# Designing a minibinder against a Leptotrichia transglycosylase

The target is a protein from Leptotrichia trevisanii annotated as a soluble lytic murein transglycosylase and related regulatory protein, possibly a single domain of it.

Target sequence: MINYIIKSSGGKTSRSDAQKIVNTVNRVSSQYNFPPAYIYGIIEAESNFRNLPANRADARGVMQVTPGTSAAQVGCTGNLYNIEYNIECGVKYFDWMRKNASHYGIKNLSDLAAAYNCGPGCFKSGRWKNLSETTNYIKKVPAYGNKITSTAGLIST

The starting binder has 63 residues: EIPAEEFERRLEDVLRLLHEDDAASLAKARKILEDLLSRTTDPERKKRIERRLQAVREKEKQQ

Predicted structure:
Amino acid sequence: MINYIIKSSGGKTSRSDAQKIVNTVNRVSSQYNFPPAYIYGIIEAESNFRNLPANRADARGVMQVTPGTSAAQVGCTGNLYNIEYNIECGVKYFDWMRKNASHYGIKNLSDLAAAYNCGPGCFKSGRWKNLSETTNYIKKVPAYGNKITSTAGLIST
Amino acid sequence: EIPAEEFERRLEDVLRLLHEDDAASLAKARKILEDLLSRTTDPERKKRIERRLQAVREKEKQQ
Repeated sequence: MINYIIKSSGGKTSRSDAQKIVNTVNRVSSQYNFPPAYIYGIIEAESNFRNLPANRADARGVMQVTPGTSAAQVGCTGNLYNIEYNIECGVKYFDWMRKNASHYGIKNLSDLAAAYNCGPGCFKSGRWKNLSETTNYIKKVPAYGNKITSTAGLIST
Repeated sequence: EIPAEEFERRLEDVLRLLHEDDAASLAKARKILEDLLSRTTDPERKKRIERRLQAVREKEKQQ
């Protein structure tokens, strides 16, 4: 998995940081009961495993967590450029969305990914269907997850 | 300065409106944030308000 992460990042993610990503994803996917391949697929779709600076929407780090929305919702006030903290907060927000799934019309992991990409309200309204970024995102996440499983040799659980 | 409990309650309302993400909810969230900003001197509170205003602006672009 470490070599896959480094390659996906175009060599921008160090071996040390790739190890932090692997350790954190394995821990939080178990803690929150998400498939590890799903979380890896989200990270690859968001950043190619790069610890990205803030974009125009103020999305930060490997999971592109936003201080004003996703981080705020789950009480994450710490450093979103810390790789471990970023992943913990991102997965905590996925868990929050899953716990509120009926309100937002979220029925499966594909819906959950769409809701993460465009926002839960955007998903609920159906507006996401007209957003090429979101419609592509929900294809990329499982495609990356499948590639990771087949090529990186993820331990089955 | 706004009492801490009221400030947090107002920001929680803003988060709910941001997650609803329709034009009316975003307009209401903006009004709450602009009112809070006009009544806030603490730099850390201003930073939190401004982060939510940025989120409102980005969602308004998607409407």

The site combines helical target residues, including Tyr93, Trp96, His103, Gly121 and Arg127, with loop residues Arg56 to Arg60 and Pro67 to Thr69. The binder meets it with helix 1, the following loop and helix 3. Each variant is made from, and compared with, the best design so far, called the working design. All structures and outcomes here are computed predictions, not laboratory measurements.

## Variant 1: H19F and E58K

Relative to the starting design, H19F with E58K is predicted to bind worse. In helix 1, binder Phe19 keeps the histidine's packing against target Thr69, Gln73, Tyr93 and Trp96, and adds Pro120. In helix 3, binder Lys58 loses the glutamate's contact with target Arg56, perhaps through charge repulsion. Their effects cannot be separated here, and neither is kept.

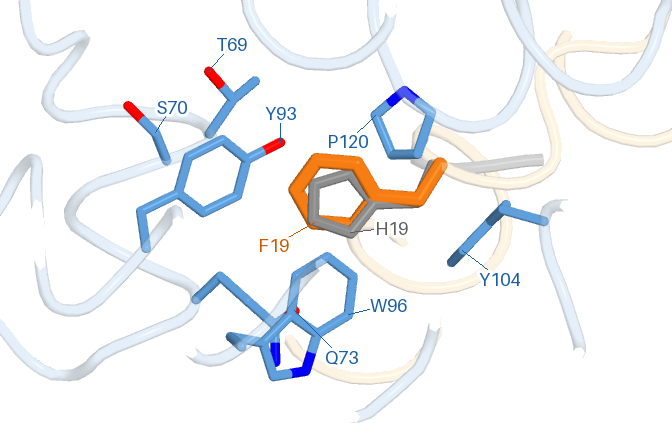
H19F near target Tyr93, Trp96 and Pro120, with the old side chain gray, the new one orange and target residues blue. Here and below, any dashes link polar atoms that lie close in one sampled model; the text follows the consensus of the predictions, so the two can differ.

## Variant 2: E20V

E20V is a large predicted setback and is dropped. Binder Glu20, in helix 1, hydrogen-bonds to target His103. Valine cannot make this bond and is less suited to helices, which may explain why no reliable binding pose emerges.

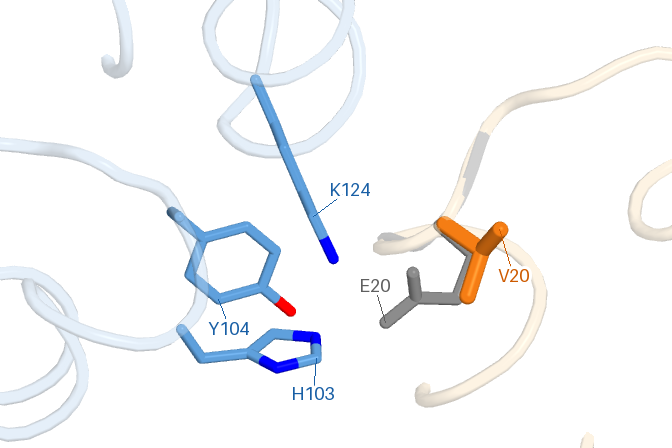
E20V laid onto the earlier design's pose, near target His103, Tyr104 and Lys124.

## Variant 3: E58Y and Q62R

For E58Y with Q62R, predicted binding is higher. Binder Tyr58 lies against target Arg56 and Ala57, as the glutamate did, but offers a broad ring that can suit arginine. Near the end of helix 3, binder Gln62 only grazed target Cys118; Arg62 also brushes Asn117, Arg127 and Leu131. Elsewhere, binder Leu18 gains packing on target Thr69, while binder Gln54 loses a hydrogen bond to the target Arg56 backbone. The pair enters the working design.

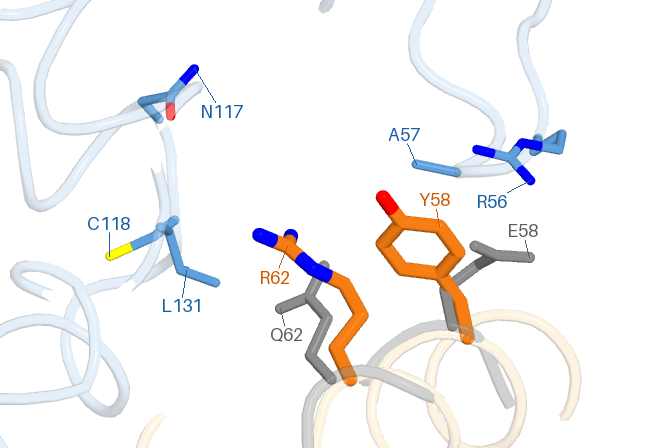
E58Y and Q62R with target Arg56, Ala57, Asn117, Cys118 and Leu131.

## Variant 4: E20Y and R62Q

Compared with the working design, E20Y with R62Q is expected to bind far worse. The substitutions remove the carboxylate that bonded to target His103 and shorten binder residue 62, and the complex cannot be placed with confidence. Since the starting design docked with Gln62, Tyr20 is the likelier cause. Both are discarded.

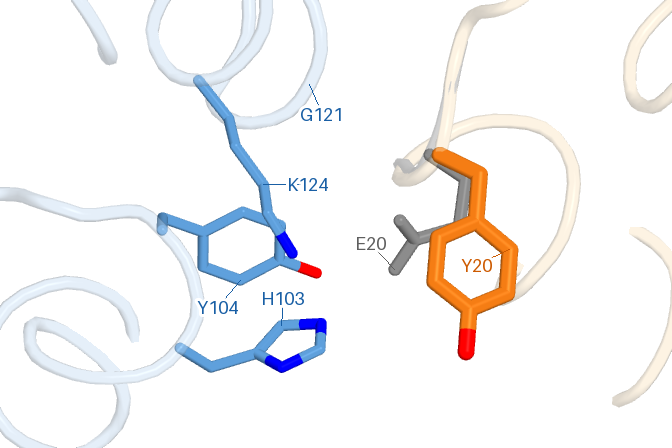
E20Y near target His103, Tyr104, Gly121 and Lys124.

## Variant 5: H19Q and R62S

Together, H19Q and R62S are a large predicted setback. Binder Gln19 preserves the histidine's hydrogen bonds to target Tyr93 and the Gly121 backbone, but loses packing on Gln73 and Pro120. Binder Ser62 merely grazes target Arg127. Reduced coverage at either position may outweigh new contacts from binder Glu20 to target His103 and Tyr104. The working design stands.

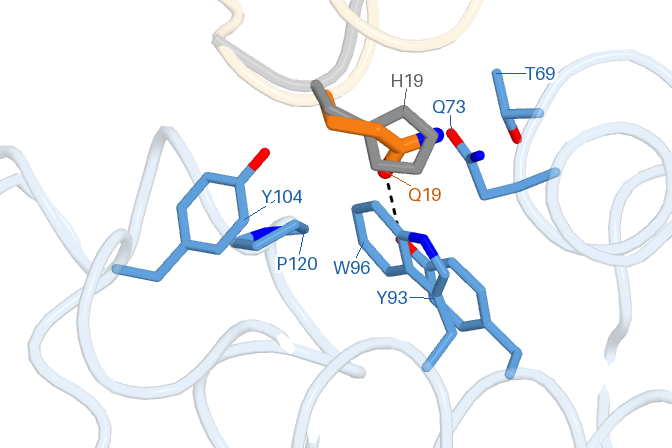
H19Q among target Gln73, Tyr93, Trp96 and Pro120.

## Variant 6: R51A

For R51A, predicted binding rises. Binder Arg51, in helix 3, held a positive charge close to target Arg60. Alanine removes that charge and still packs on target Pro67, so relief of repulsion is a plausible explanation. Binder Arg52 also settles against target Gly68, while binder His19 shifts its hydrogen bond from target Tyr93 to Gln73 and loses some packing. R51A is carried forward.

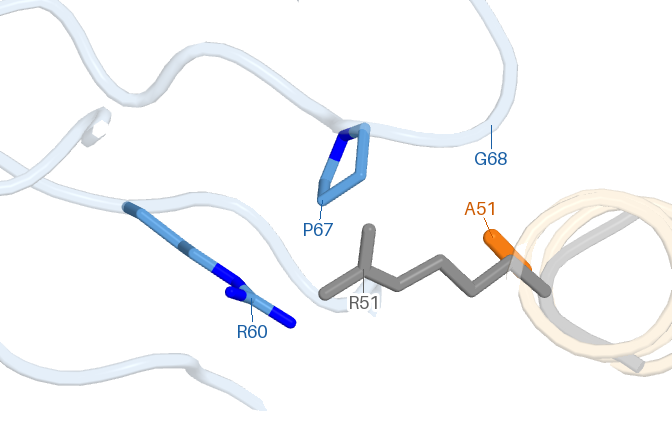
R51A beside target Arg60, Pro67 and Gly68.

## Variant 7: D13E, R48Q and A55S

Relative to the working design, the variant with D13E, R48Q and A55S is predicted to bind about the same. Binder positions 13 and 48 have no lasting target contact before or after. In helix 3, binder Ser55 hydrogen-bonds to target Thr69, which alanine only brushed, but binder Leu18 loses its packing there. The new bond brings no evident net gain, and nothing is kept.

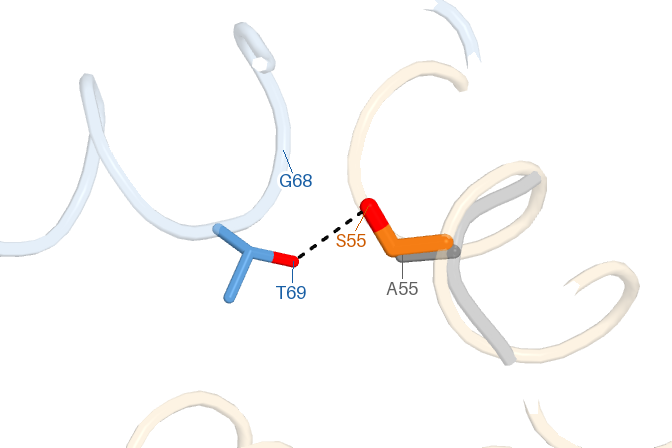
A55S beside target Gly68 and Thr69.

## Variant 8: D42N

D42N is predicted to be a neutral change and is not adopted. Binder residue 42 lies in a loop and makes no persistent target contact in either form, so its charge appears to matter little.

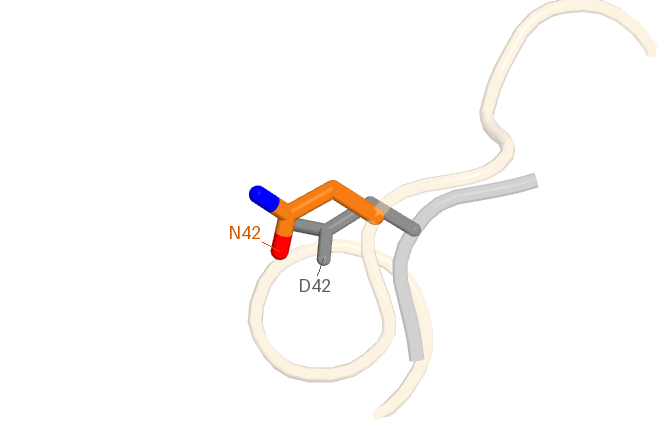
D42N, with no target residue close enough to draw.

## Variant 9: Y58K

For Y58K, predicted binding is much lower. Binder Lys58 retains contact with target Ala57 but loses Arg56, as in variant 1. Replacing a ring with a positive charge beside that arginine probably costs packing and adds repulsion. A new hydrogen bond from binder Asp21 to the target Cys122 backbone does not compensate, and Tyr58 stays.

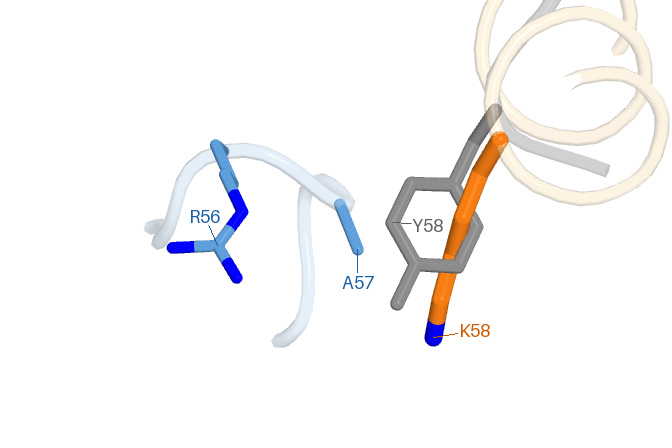
Y58K beside target Arg56 and Ala57.

## Variant 10: Y58E and R62Q

Against the working design, Y58E with R62Q is predicted to bind worse. Binder Glu58 still touches target Arg56 and Ala57, but Gln62 lacks the hydrogen bond that binder Arg62 now makes to the target Cys118 backbone. Binder Leu18 also leaves target Thr69. This reversal of variant 3 supports keeping Tyr58 and Arg62, without showing which matters more.

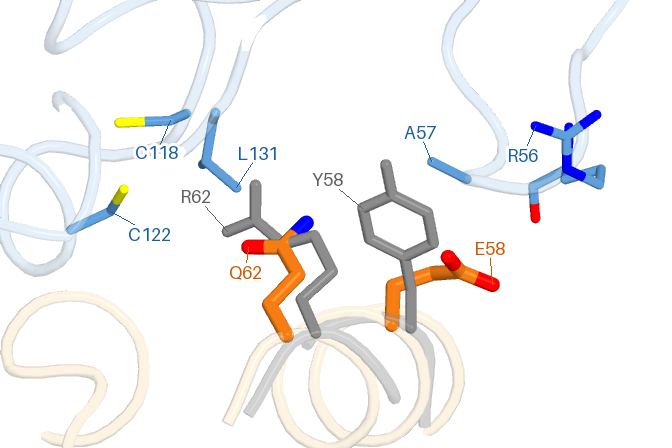
Y58E and R62Q with target Arg56, Ala57, Cys118 and Leu131.

## Variant 11: K59L

The prediction for K59L is essentially neutral. Binder Lys59, in helix 3, only skims target Thr69, and leucine makes no lasting contact. Binder Arg62 comes near the similarly charged target Arg127, without evident cost. Lys59 is retained.

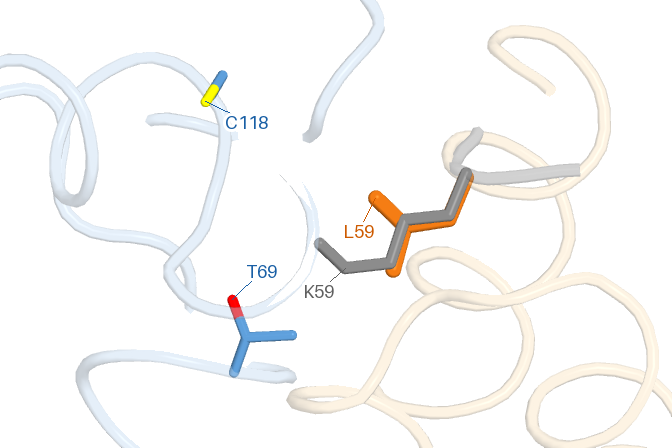
K59L near target Thr69 and Cys118.

## Variant 12: D21L

For D21L, predicted binding falls sharply. Binder Asp21, in the loop after helix 1, forms a salt bridge and a backbone hydrogen bond with target Arg127. Leucine packs on target Gly121, Cys122 and Arg127 but makes neither bond. Binder His19 also loses target Thr69, and binder Arg62 loses its bond to target Cys118. Nonpolar packing seems a poor replacement for charge pairing here, so Asp21 stays.

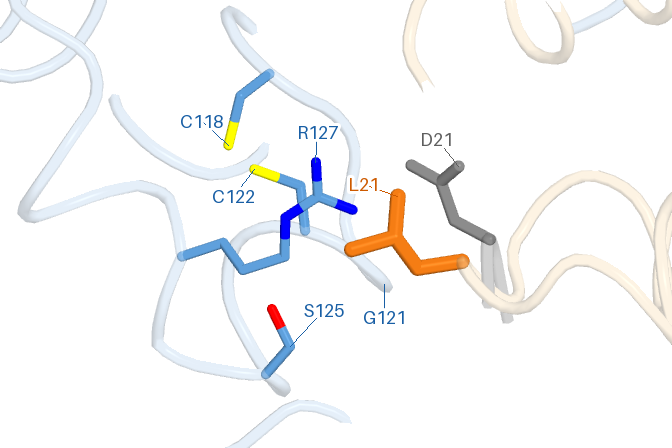
D21L near target Gly121, Cys122 and Arg127.

## Variant 13: L18F, A55H and Y58R

Relative to the working design, the combination of L18F, A55H and Y58R is expected to bind far worse, and it yields no dependable pose. Larger side chains at binder positions 18 and 55 could crowd target Thr69, while binder Arg58 could repel target Arg56. No single cause can be assigned, and all are dropped.

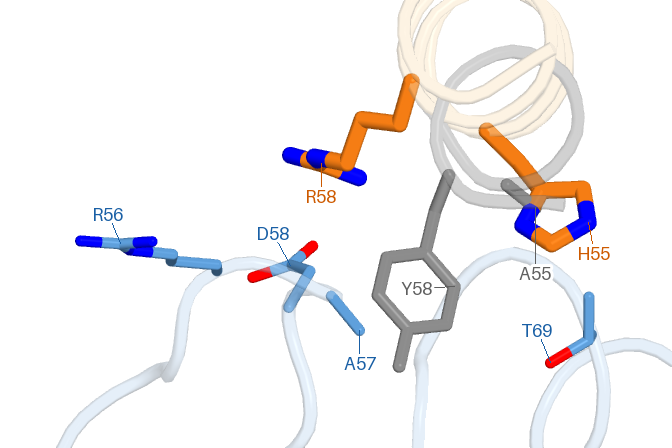
Y58R and A55H with target Arg56, Ala57, Asp58 and Thr69.

## Variant 14: Q54K, A55S and V56L

Q54K, A55S and V56L together are a predicted improvement. Binder Lys54 keeps the glutamine's packing on target Asp58, whose charge it complements, but loses the hydrogen bond to the target Arg56 backbone and approaches positive Arg60. Binder Ser55 packs on target Gly68, where alanine had only grazed Thr69. Binder residue 56 remains out of steady contact. Binder His19 regains target Pro120 and switches its hydrogen bond from Gln73 back to Tyr93. These mixed changes do not clearly explain the gain, and the substitutions enter the working design as a set.

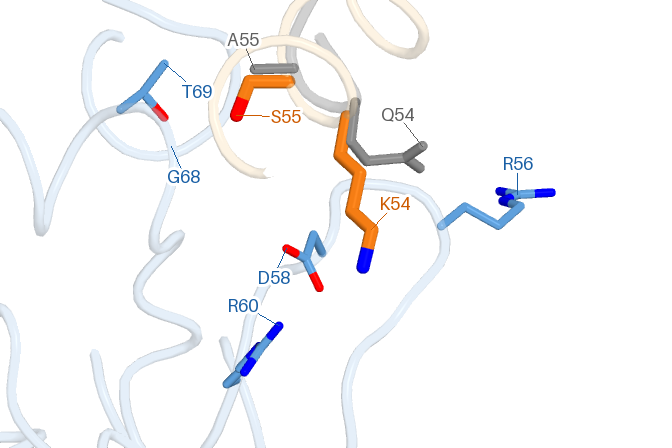
Q54K and A55S with target Arg56, Asp58, Arg60, Gly68 and Thr69.

## Variant 15: D13E

For D13E, predicted binding is about steady. The substitution lengthens an acidic side chain in binder helix 1 that does not engage the target in either form. It is not kept.

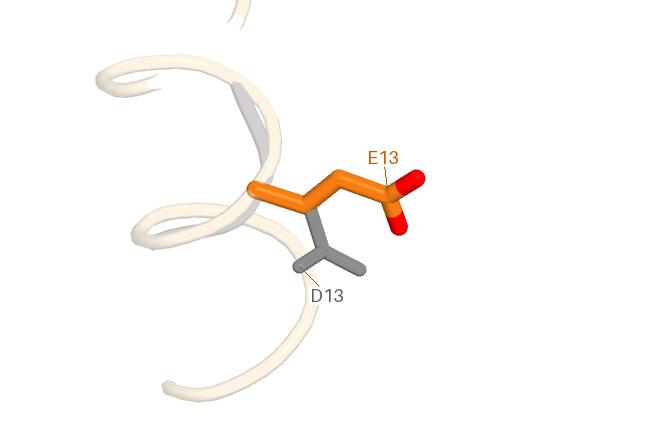
D13E, with no target residue near enough to show.

## Variant 16: R48Q

Relative to the working design, R48Q is predicted to bind about the same. Neither side chain at this helix 3 position holds a target contact. Binder His19 loses its packing on target Thr69 without apparent penalty, and Arg48 stays.

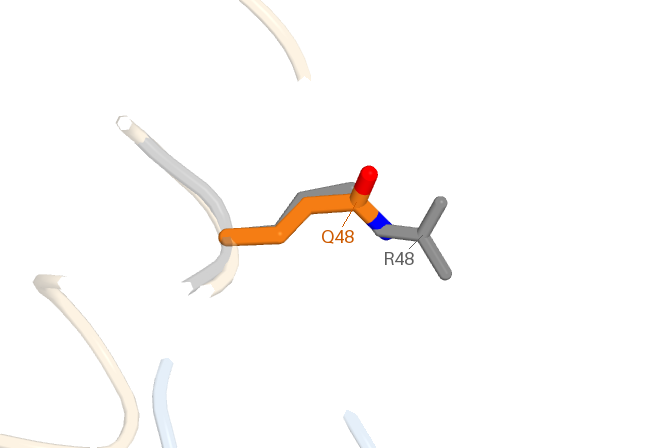
R48Q, with no target residue within drawing range.

## The final design

The best design is variant 14, which is predicted to bind far better than the start and has a confidently modelled interface. It carries R51A, Q54K, A55S, V56L, E58Y and Q62R, all in helix 3.

Final sequence: EIPAEEFERRLEDVLRLLHEDDAASLAKARKILEDLLSRTTDPERKKRIEARLKSLRYKEKRQ

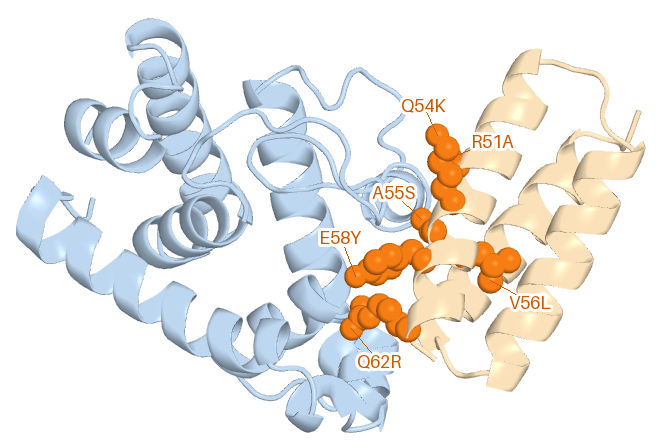
The final complex, with the target pale blue, the binder pale orange and side chains that differ from the start as orange spheres.

## What this target wants from a binder

The predictions favor preserving the end of binder helix 1 and the adjoining loop. Binder His19 combines ring packing near target Tyr93 and Trp96 with hydrogen bonding, although its replacements were never tested alone. Binder Leu15 and Leu18 add nonpolar contact with target Ala72 and Thr69. Acidic side chains are favored at binder position 20, facing target His103, and position 21, near target Arg127, though the final model shows Asp21 only packing on target Gly121.

Along helix 3, the predictions favor a small, uncharged residue at binder position 51, over target Pro67. They also favor aromatic Tyr58 against target Arg56, together with the long Arg62 donating a hydrogen bond to the target Cys118 backbone. Binder Lys54, Ser55 and Leu56 are supported only as a group. The substitutions tried at binder positions 13, 42, 48 and 59 make little predicted difference.

The choices to avoid, by these predictions, are hydrophobic replacements for the acids at binder positions 20 and 21, and positive charge at positions 51 and 58. Charge must still be judged position by position, since binder Lys54 is accommodated near target Arg60, perhaps because target Asp58 lies beside it.